Mutating a nanobody against dihydrodipicolinate reductase

The target is dihydrodipicolinate reductase from Rhodobacterales: MFTTLRLGLAACLTAMLPAMAAAELAKLDSRSGFVTAVAGKTLAIPLYGIRLQVSGDGKIRGKAVGRPVKGDWTWQGGFFCRTLFWGEREFPYNCQRVDLGGDTIRFTSDRGAGRSADFDLR

The starting nanobody, numbered sequentially along its chain, is: QVQLQESGGGLVQTGGSLRLSCKASGRTISTYDMAWSRQAPGKQREFVASIFSSDGGPYYSGSVKGRFTVSRDNAKETVYLQMNDLKPEDSAVYYCAALDFEGGTFILDFTDYWGRGTQVTVSS

Folding the sequences together gives this model.
Amino acid sequence: MFTTLRLGLAACLTAMLPAMAAAELAKLDSRSGFVTAVAGKTLAIPLYGIRLQVSGDGKIRGKAVGRPVKGDWTWQGGFFCRTLFWGEREFPYNCQRVDLGGDTIRFTSDRGAGRSADFDLR
Amino acid sequence: QVQLQESGGGLVQTGGSLRLSCKASGRTISTYDMAWSRQAPGKQREFVASIFSSDGGPYYSGSVKGRFTVSRDNAKETVYLQMNDLKPEDSAVYYCAALDFEGGTFILDFTDYWGRGTQVTVSS
């Protein structure tokens, strides 16, 4: 009769306690990945009253600081490229790097060289 | 640069009214788009109302539309928020902002100046 000694499994579960991990953002490289991320969602920045929808048909609609937003977008070479009206003010064509992580989507202007803005996806 | 000072906050009963003021110094408010935001305990600061220098309008969040009125008096360098029919969910610190918009990102690039805020407390 063999007696098997089992080694104690004092797993260091404390070493596996996730800190509240900051969401890591990763570049979106494809149009289909972008559309999947934004379809049916509201892109929001509550501080400025920004609530936008970006649809797969190449349209942007919503409001920012209470004023209507309208625009058009395309996906070109791994970038989100858009023309945007805020009220009657035109914001000219700009291609932007898009990063996604958790419920956060980041747009960085000038193909990633410019300023960034983070939206909540809701 | 512009400096902003809010006033007129306080304690008010449900259904009551308050008028907030935001006085500017440094530069004239006629050159800025002006906004009010608020922050309730444990919540993110959120948009309330705006009044723009160039294309008029007052604009409101859905939660305050029909109850709040934003206005400006350029001669007094002051923006007002008249708050009527106040509800407990309107309890927050209210902040005034001067916004100087520039194009750039998918979102509006701008420089913003904020006041220190004024507390509004609506009792049940």

All structures and outcomes here come from computational prediction, not from an assay.

Q: Which way do Tyr32Phe, Ile107Trp and Leu108Phe shift affinity?

A: Upward, by prediction, so this variant becomes the incumbent. In CDR3, Trp107 trades the target's Ile45, Ile50 and Ala117 for Leu52 and Leu84, keeping Phe119. Its broad ring may suit that hydrophobic patch. Phe108 loses leucine's contacts with target Trp86 and Phe91, and CDR1 position 32 makes no steady contact either way.

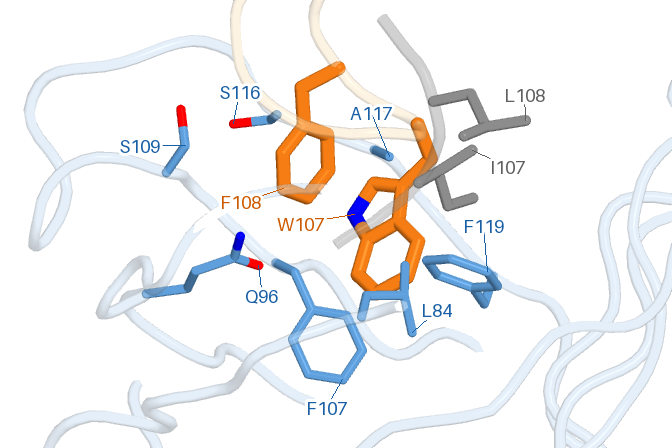
Ile107Trp and Leu108Phe near target Leu84 and Phe119, with old side chains gray, new ones orange and target residues blue. In every panel, a dashed line is a polar contact in that particular model; a bond that most other predictions lack is treated as absent in the text.

Q: Suppose Ser50Val, Trp107Ile and Phe110Trp are present. Is this a poorer binder?

A: Yes, far poorer in the prediction. In CDR2, Val50 touches target Val65 but lacks serine's hydroxyl for bonding to its backbone. Ile107 retains only target Phe119, and binder Asp55 loses its salt bridge to target Arg67. Trp110 adds target Ile50 to Tyr48, apparently too little compensation.

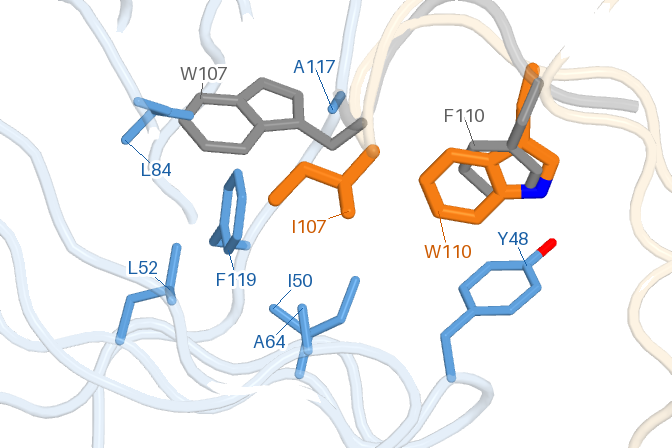
Trp107Ile and Phe110Trp near target Tyr48, Ile50 and Phe119.

Q: Is binding worse or better with Phe106Leu, Phe108Arg and Asp109Ser?

A: Much worse, as modelled. Phe106 only grazes the target, whereas Leu106 nestles against its Leu52, Ile60, Phe107 and Phe119. Arg108 reaches target Arg115 and Ser116, while Ser109 remains peripheral. The added contacts do not explain the drop, though bringing a positive charge to Arg115 while removing a negative one may hurt.

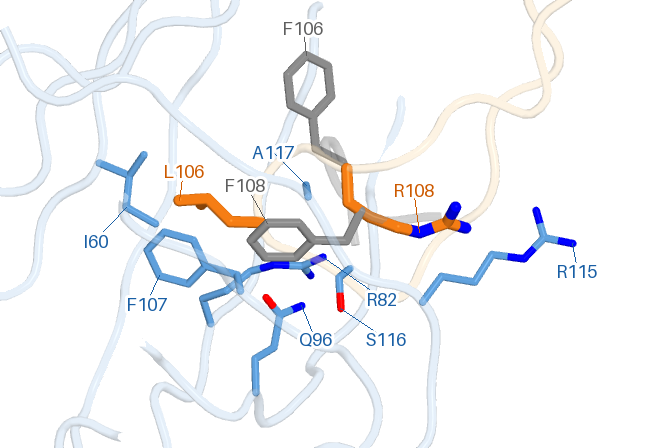
Phe106Leu and Phe108Arg near target Ile60, Phe107 and Arg115, with the old binder laid onto the new pose.

Q: Do Tyr59Met and Thr105Ser tend to improve or spoil binding?

A: They are predicted to spoil it. CDR2's Tyr59 lies against target Gly66 and Arg67, but methionine keeps only Gly66. Ser105 gains hydrogen bonds to target Arg82, Gln96 and Asp110, yet these may not make up for losing a ring beside the arginine.

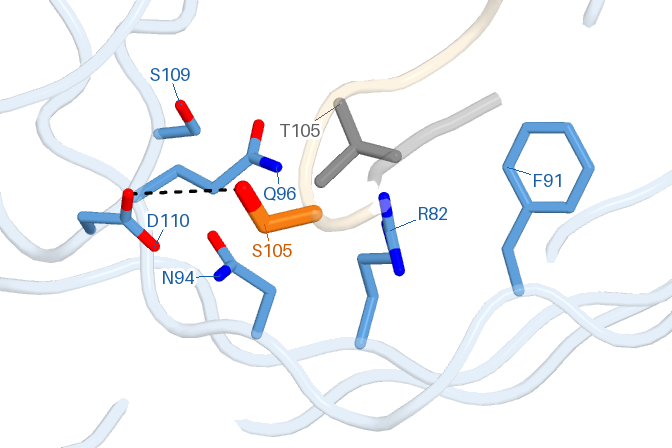
Thr105Ser near target Arg82, Gln96 and Asp110.

Q: Would ordering Leu99Met, Phe101Trp and Trp107Pro give me a better binder?

A: No, expect a worse one. Met99 preserves the contact with target Val65, and Trp101 extends from target Trp86 to Val65 and Arg89. Pro107, however, gives up target Leu52 and Leu84, and may also constrain CDR3 awkwardly.

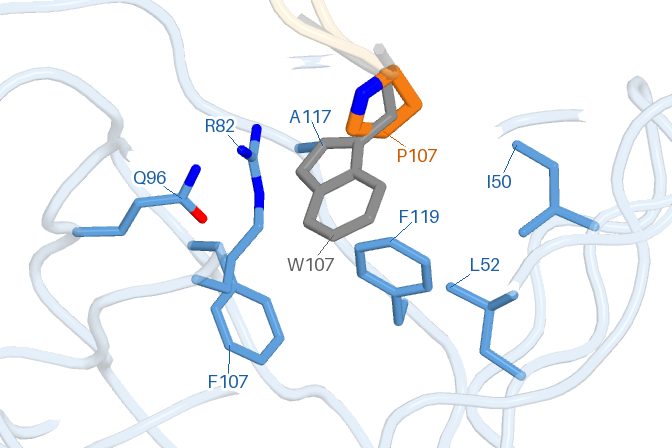
Trp107Pro near target Leu52 and Phe119.

Q: How does the variant with Asp33Leu and Pro58Thr rank against the incumbent?

A: Below it in predicted binding. CDR1's Asp33 has no steady partner, while leucine reaches target Val65 and Trp86. Position 58 stays out of contact. Binder Phe47 and Phe52 lose target Gly66 and Val65 respectively, so the leucine may displace its neighbours, or losing proline may loosen CDR2.

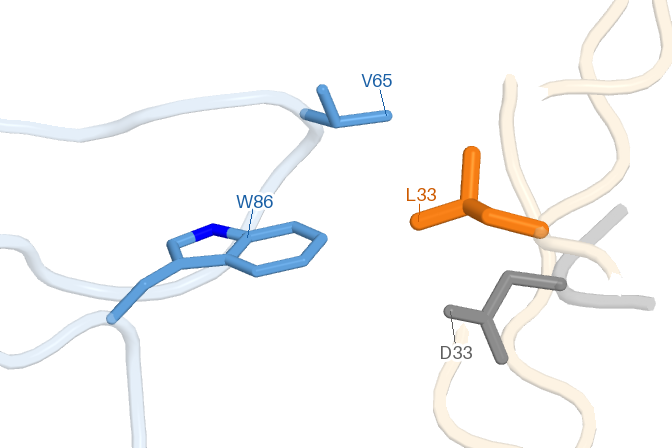
Asp33Leu near target Val65 and Trp86.

Q: In which direction do Tyr59Phe, Phe106Asp and Phe110Tyr move affinity?

A: Sharply downward in the model. Without its hydroxyl, residue 59 keeps target Gly66 but loses Arg67. Asp106 hydrogen-bonds to target Ser109 without forming a salt bridge, perhaps leaving its charge poorly compensated. Tyr110 adds a hydrogen bond to target Tyr48, which does not rescue the combination.

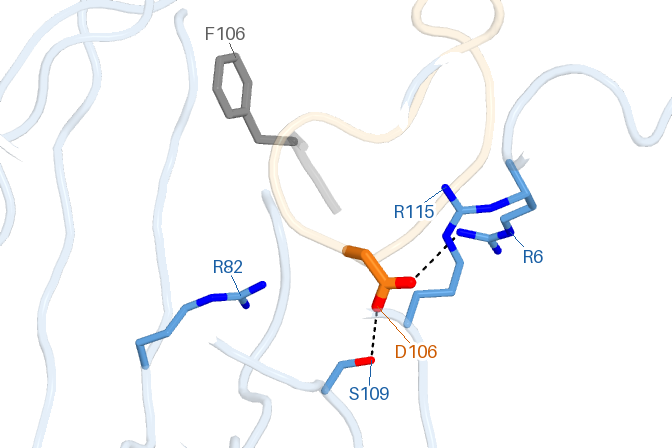
Phe106Asp near target Arg82 and Ser109, with the old binder laid onto the new pose.

Q: Suppose we introduce Gly104Val, Phe106Asp and Trp107Leu. Does the binder get poorer?

A: No, it is predicted to improve, and it becomes the incumbent. This time Asp106 forms a salt bridge with target Arg82 and a hydrogen bond with Gln96. Leu107 leaves tryptophan's site for target Ala64, Trp86 and Phe91. Val104 rests on target Phe91, where glycine only brushed it, and bonds through its backbone to Arg89. The aspartate's value seems to depend on how its neighbours seat the loop.

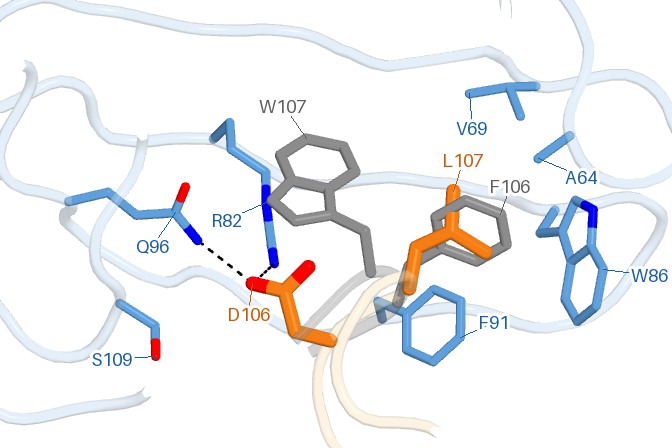
Trp107Leu and Phe106Asp near target Ala64, Arg82, Trp86, Phe91 and Gln96.

Q: Is binding better or worse with Asp106Thr, Leu107Val and Phe108Asp?

A: Far worse, by prediction. Neutral Thr106 holds target Arg82 by just a hydrogen bond and loses Gln96. Val107 keeps leucine's partners with less bulk. Asp108 adds a backbone bond to target Arg115, but replaces a ring with a charge beside nonpolar Ala117. Both changes in charge plausibly cost something.

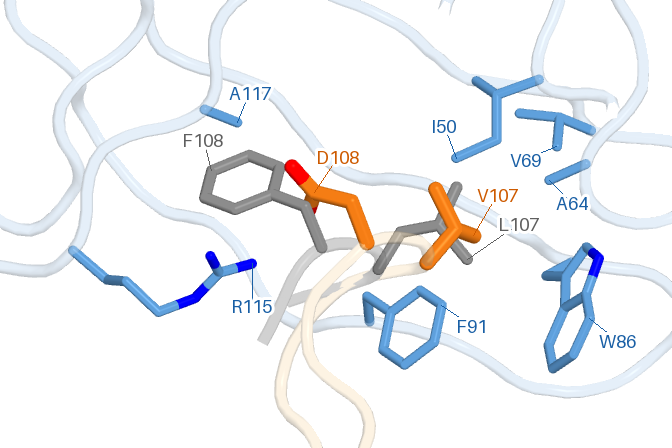
Leu107Val and Phe108Asp near target Trp86, Phe91, Arg115 and Ala117.

Q: Do Val104Thr, Asp106Pro and Leu107Ile help or harm binding?

A: They harm predicted binding greatly. Thr104 exchanges target Arg89 and Phe91 for Pro92. Pro106 cannot pair with target Arg82, and Ile107 touches Leu84 in place of Ala64, Trp86 and Phe91. The loop appears to lose its polar and hydrophobic anchors together.

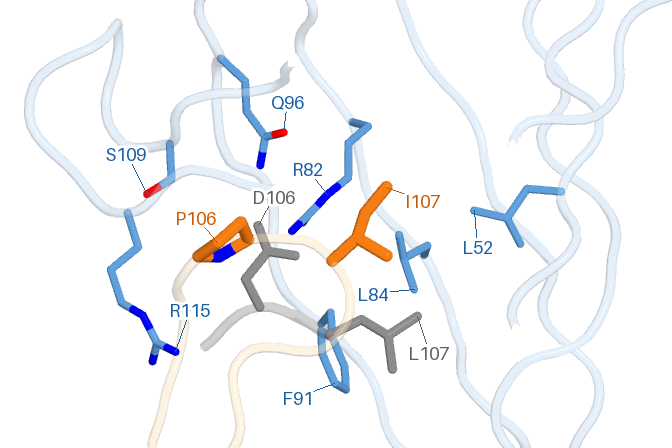
Leu107Ile and Asp106Pro near target Arg82, Leu84, Phe91 and Gln96.

Q: Would a design with Leu107Val, Phe110His and Asp112Pro be a better binder to order?

A: No, it is expected to be much worse. The model cannot place it reliably, so its contacts are unknown. In the incumbent, Phe110 and Asp112 both lie against target Tyr48, with Asp112 also hydrogen-bonding to it. Disturbing both while shortening Leu107 may remove too much support.

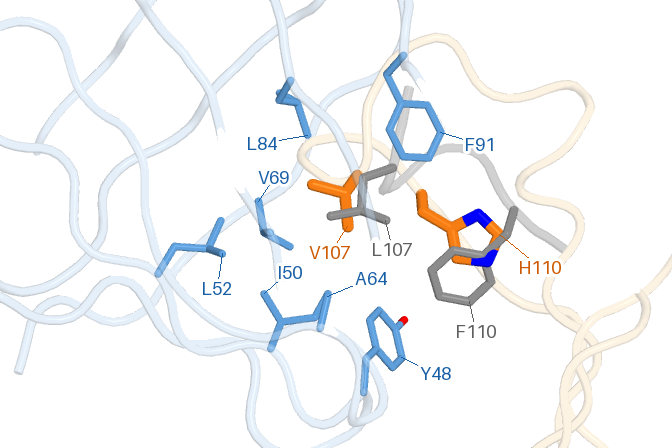
Leu107Val and Phe110His with target Tyr48, Ala64 and Phe91.

Q: Where do Phe52Trp, Asp109Leu and Phe110Leu place the design relative to the incumbent?

A: Far below it in computed binding. Trp52 retains target Arg67 but loses Val65 and Trp86. Binder Asp55 and Tyr59 also let go of Arg67, although Asp33 picks it up, suggesting that the larger ring disrupts CDR2's fit. Leu109 and Leu110 still touch target Arg115 and Tyr48 respectively.

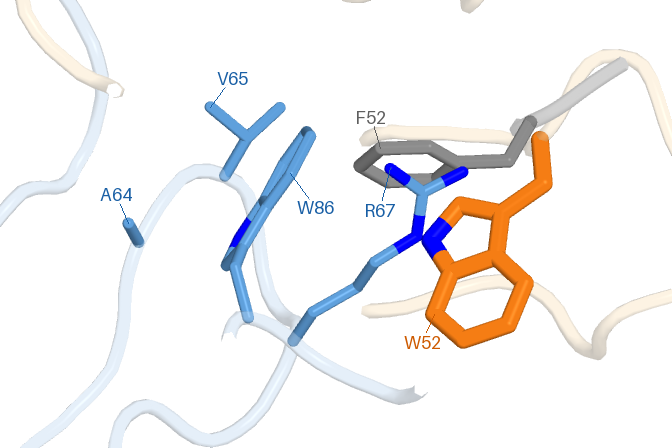
Phe52Trp near target Val65, Arg67 and Trp86.

Q: What do Ser54Asp, Asp109Gly and Thr111Asn do to affinity?

A: Predicted affinity rises, giving a new incumbent. CDR2's Ser54 hardly reaches target Arg67, whereas aspartate forms salt bridges with both Arg67 and Arg89, a natural match for this basic surface. Gly109 swaps side-chain contact with target Arg115 for a backbone hydrogen bond. Position 111 has no steady partner before or after.

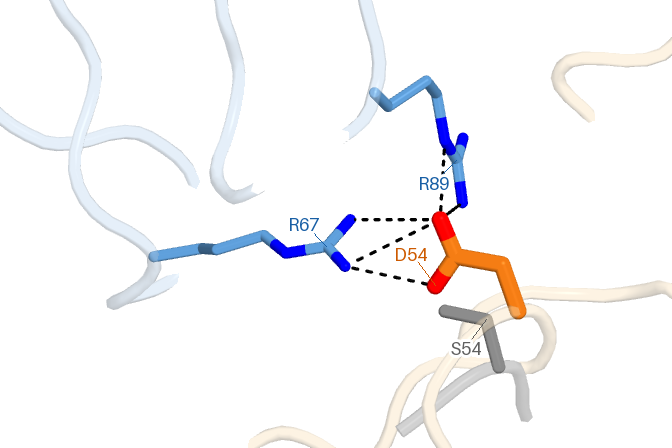
Ser54Asp near target Arg67 and Arg89.

Q: Suppose the binder carries Ser50Leu, Leu107Met and Phe110Met. Is it poorer?

A: Yes, the prediction is far poorer, with no trustworthy pose to inspect. Leu50 cannot make serine's hydrogen bond to the target's Val65 backbone. Flexible methionines may also be poor stand-ins for Leu107 in its hydrophobic pocket and Phe110 against target Tyr48.

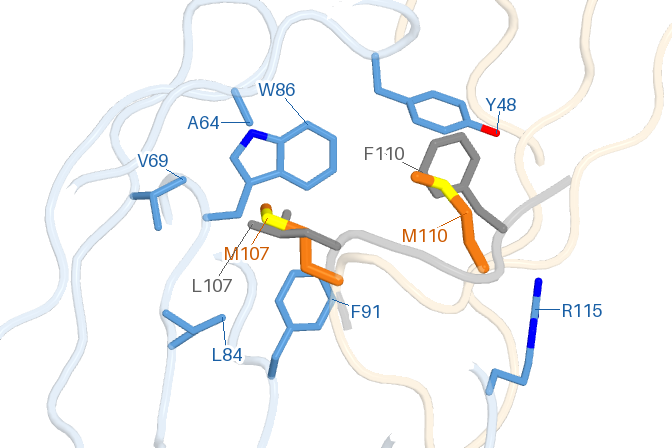
Leu107Met and Phe110Met with target Tyr48, Trp86 and Phe91.

Q: Is binding worse or better with Asp33Val and Gly57Ser?

A: Better, as modelled, and both mutations are kept. Val33 gives up a salt bridge to target Arg89 and only skims Val65 and Trp86, while Ser57 newly brushes Arg67. These contacts hardly explain the gain. It may be indirect, since framework Ser37, Gln44 and Phe47 regain hydrogen bonds to target Leu47, Arg122 and Pro46 respectively.

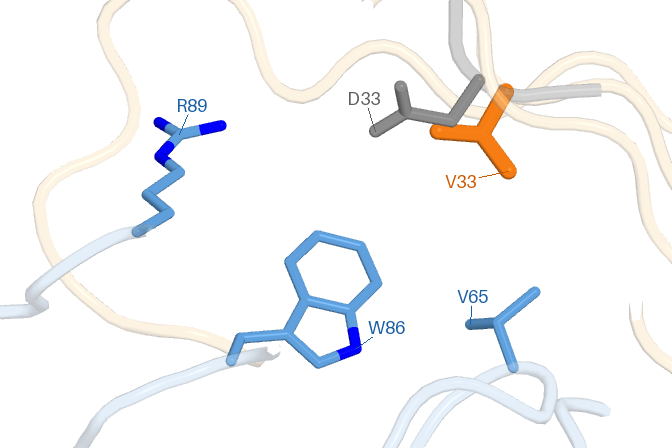
Asp33Val near target Val65, Trp86 and Arg89.

Q: Are Tyr59Trp, Thr105Ile and Asp106Tyr likely to improve or spoil binding?

A: They spoil it badly in the prediction. Trp59 gains target Gly49 but loses tyrosine's packing and hydrogen bond with Arg67. Ile105 settles against target Pro92, which threonine only grazed. Tyr106 abandons target Arg82 and Gln96 for Arg115. The lost polar pairings probably outweigh the new packing.

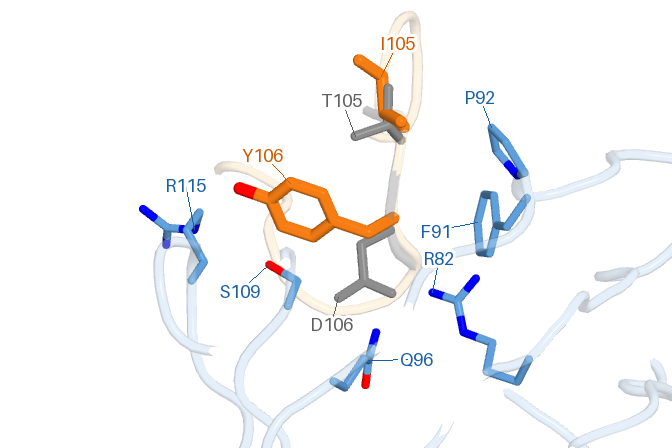
Asp106Tyr and Thr105Ile near target Arg82, Pro92, Gln96 and Arg115.

The best design overall is the incumbent that gained Asp33Val and Gly57Ser. It also carries Tyr32Phe, Ser54Asp, Gly104Val, Phe106Asp, Ile107Leu, Leu108Phe, Asp109Gly and Thr111Asn. It has a confidently modelled interface and is predicted to bind far better than the start.

Its sequence is: QVQLQESGGGLVQTGGSLRLSCKASGRTISTFVMAWSRQAPGKQREFVASIFSDDGSPYYSGSVKGRFTVSRDNAKETVYLQMNDLKPEDSAVYYCAALDFEGVTDLFGFNDYWGRGTQVTVSS

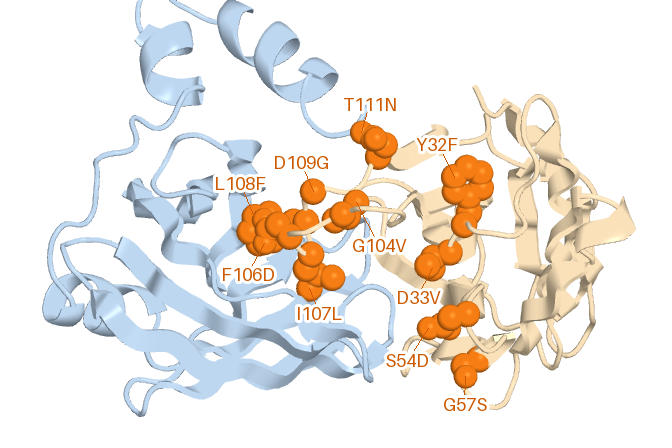
The whole final complex, with the target pale blue, the binder pale orange and side chains that differ from the start as orange spheres.

So what does this target want? Mutations always come in groups here, so single-position preferences are inferences. In CDR3, the predictions favor an acid at 106 facing target Arg82 and Gln96, next to a leucine at 107 among target Ala64, Leu84, Trp86 and Phe91. They favor Val104 with its backbone on target Arg89, and aromatic rings at 101 against target Trp86 and 108 against target Ala117 and Phe119. Binder Phe110 and Asp112 hold target Tyr48.

In CDR2, they favor surrounding target Arg67 with acids at 54 and 55 and the rings of Phe52 and Tyr59, while small, polar Ser50 bonds to the target's Val65 backbone. Framework Arg45, Phe47 and Trp114 cover the target's stretch from Pro46 to Gly49.

The predictions argue against hydrophobic replacements for Ser50, a larger ring at 52, a charge at 108, and giving up the paired Asp106 or Leu107. Every variant that replaces Tyr59 or Phe110 also falls behind, even when the swap looks conservative or adds a contact.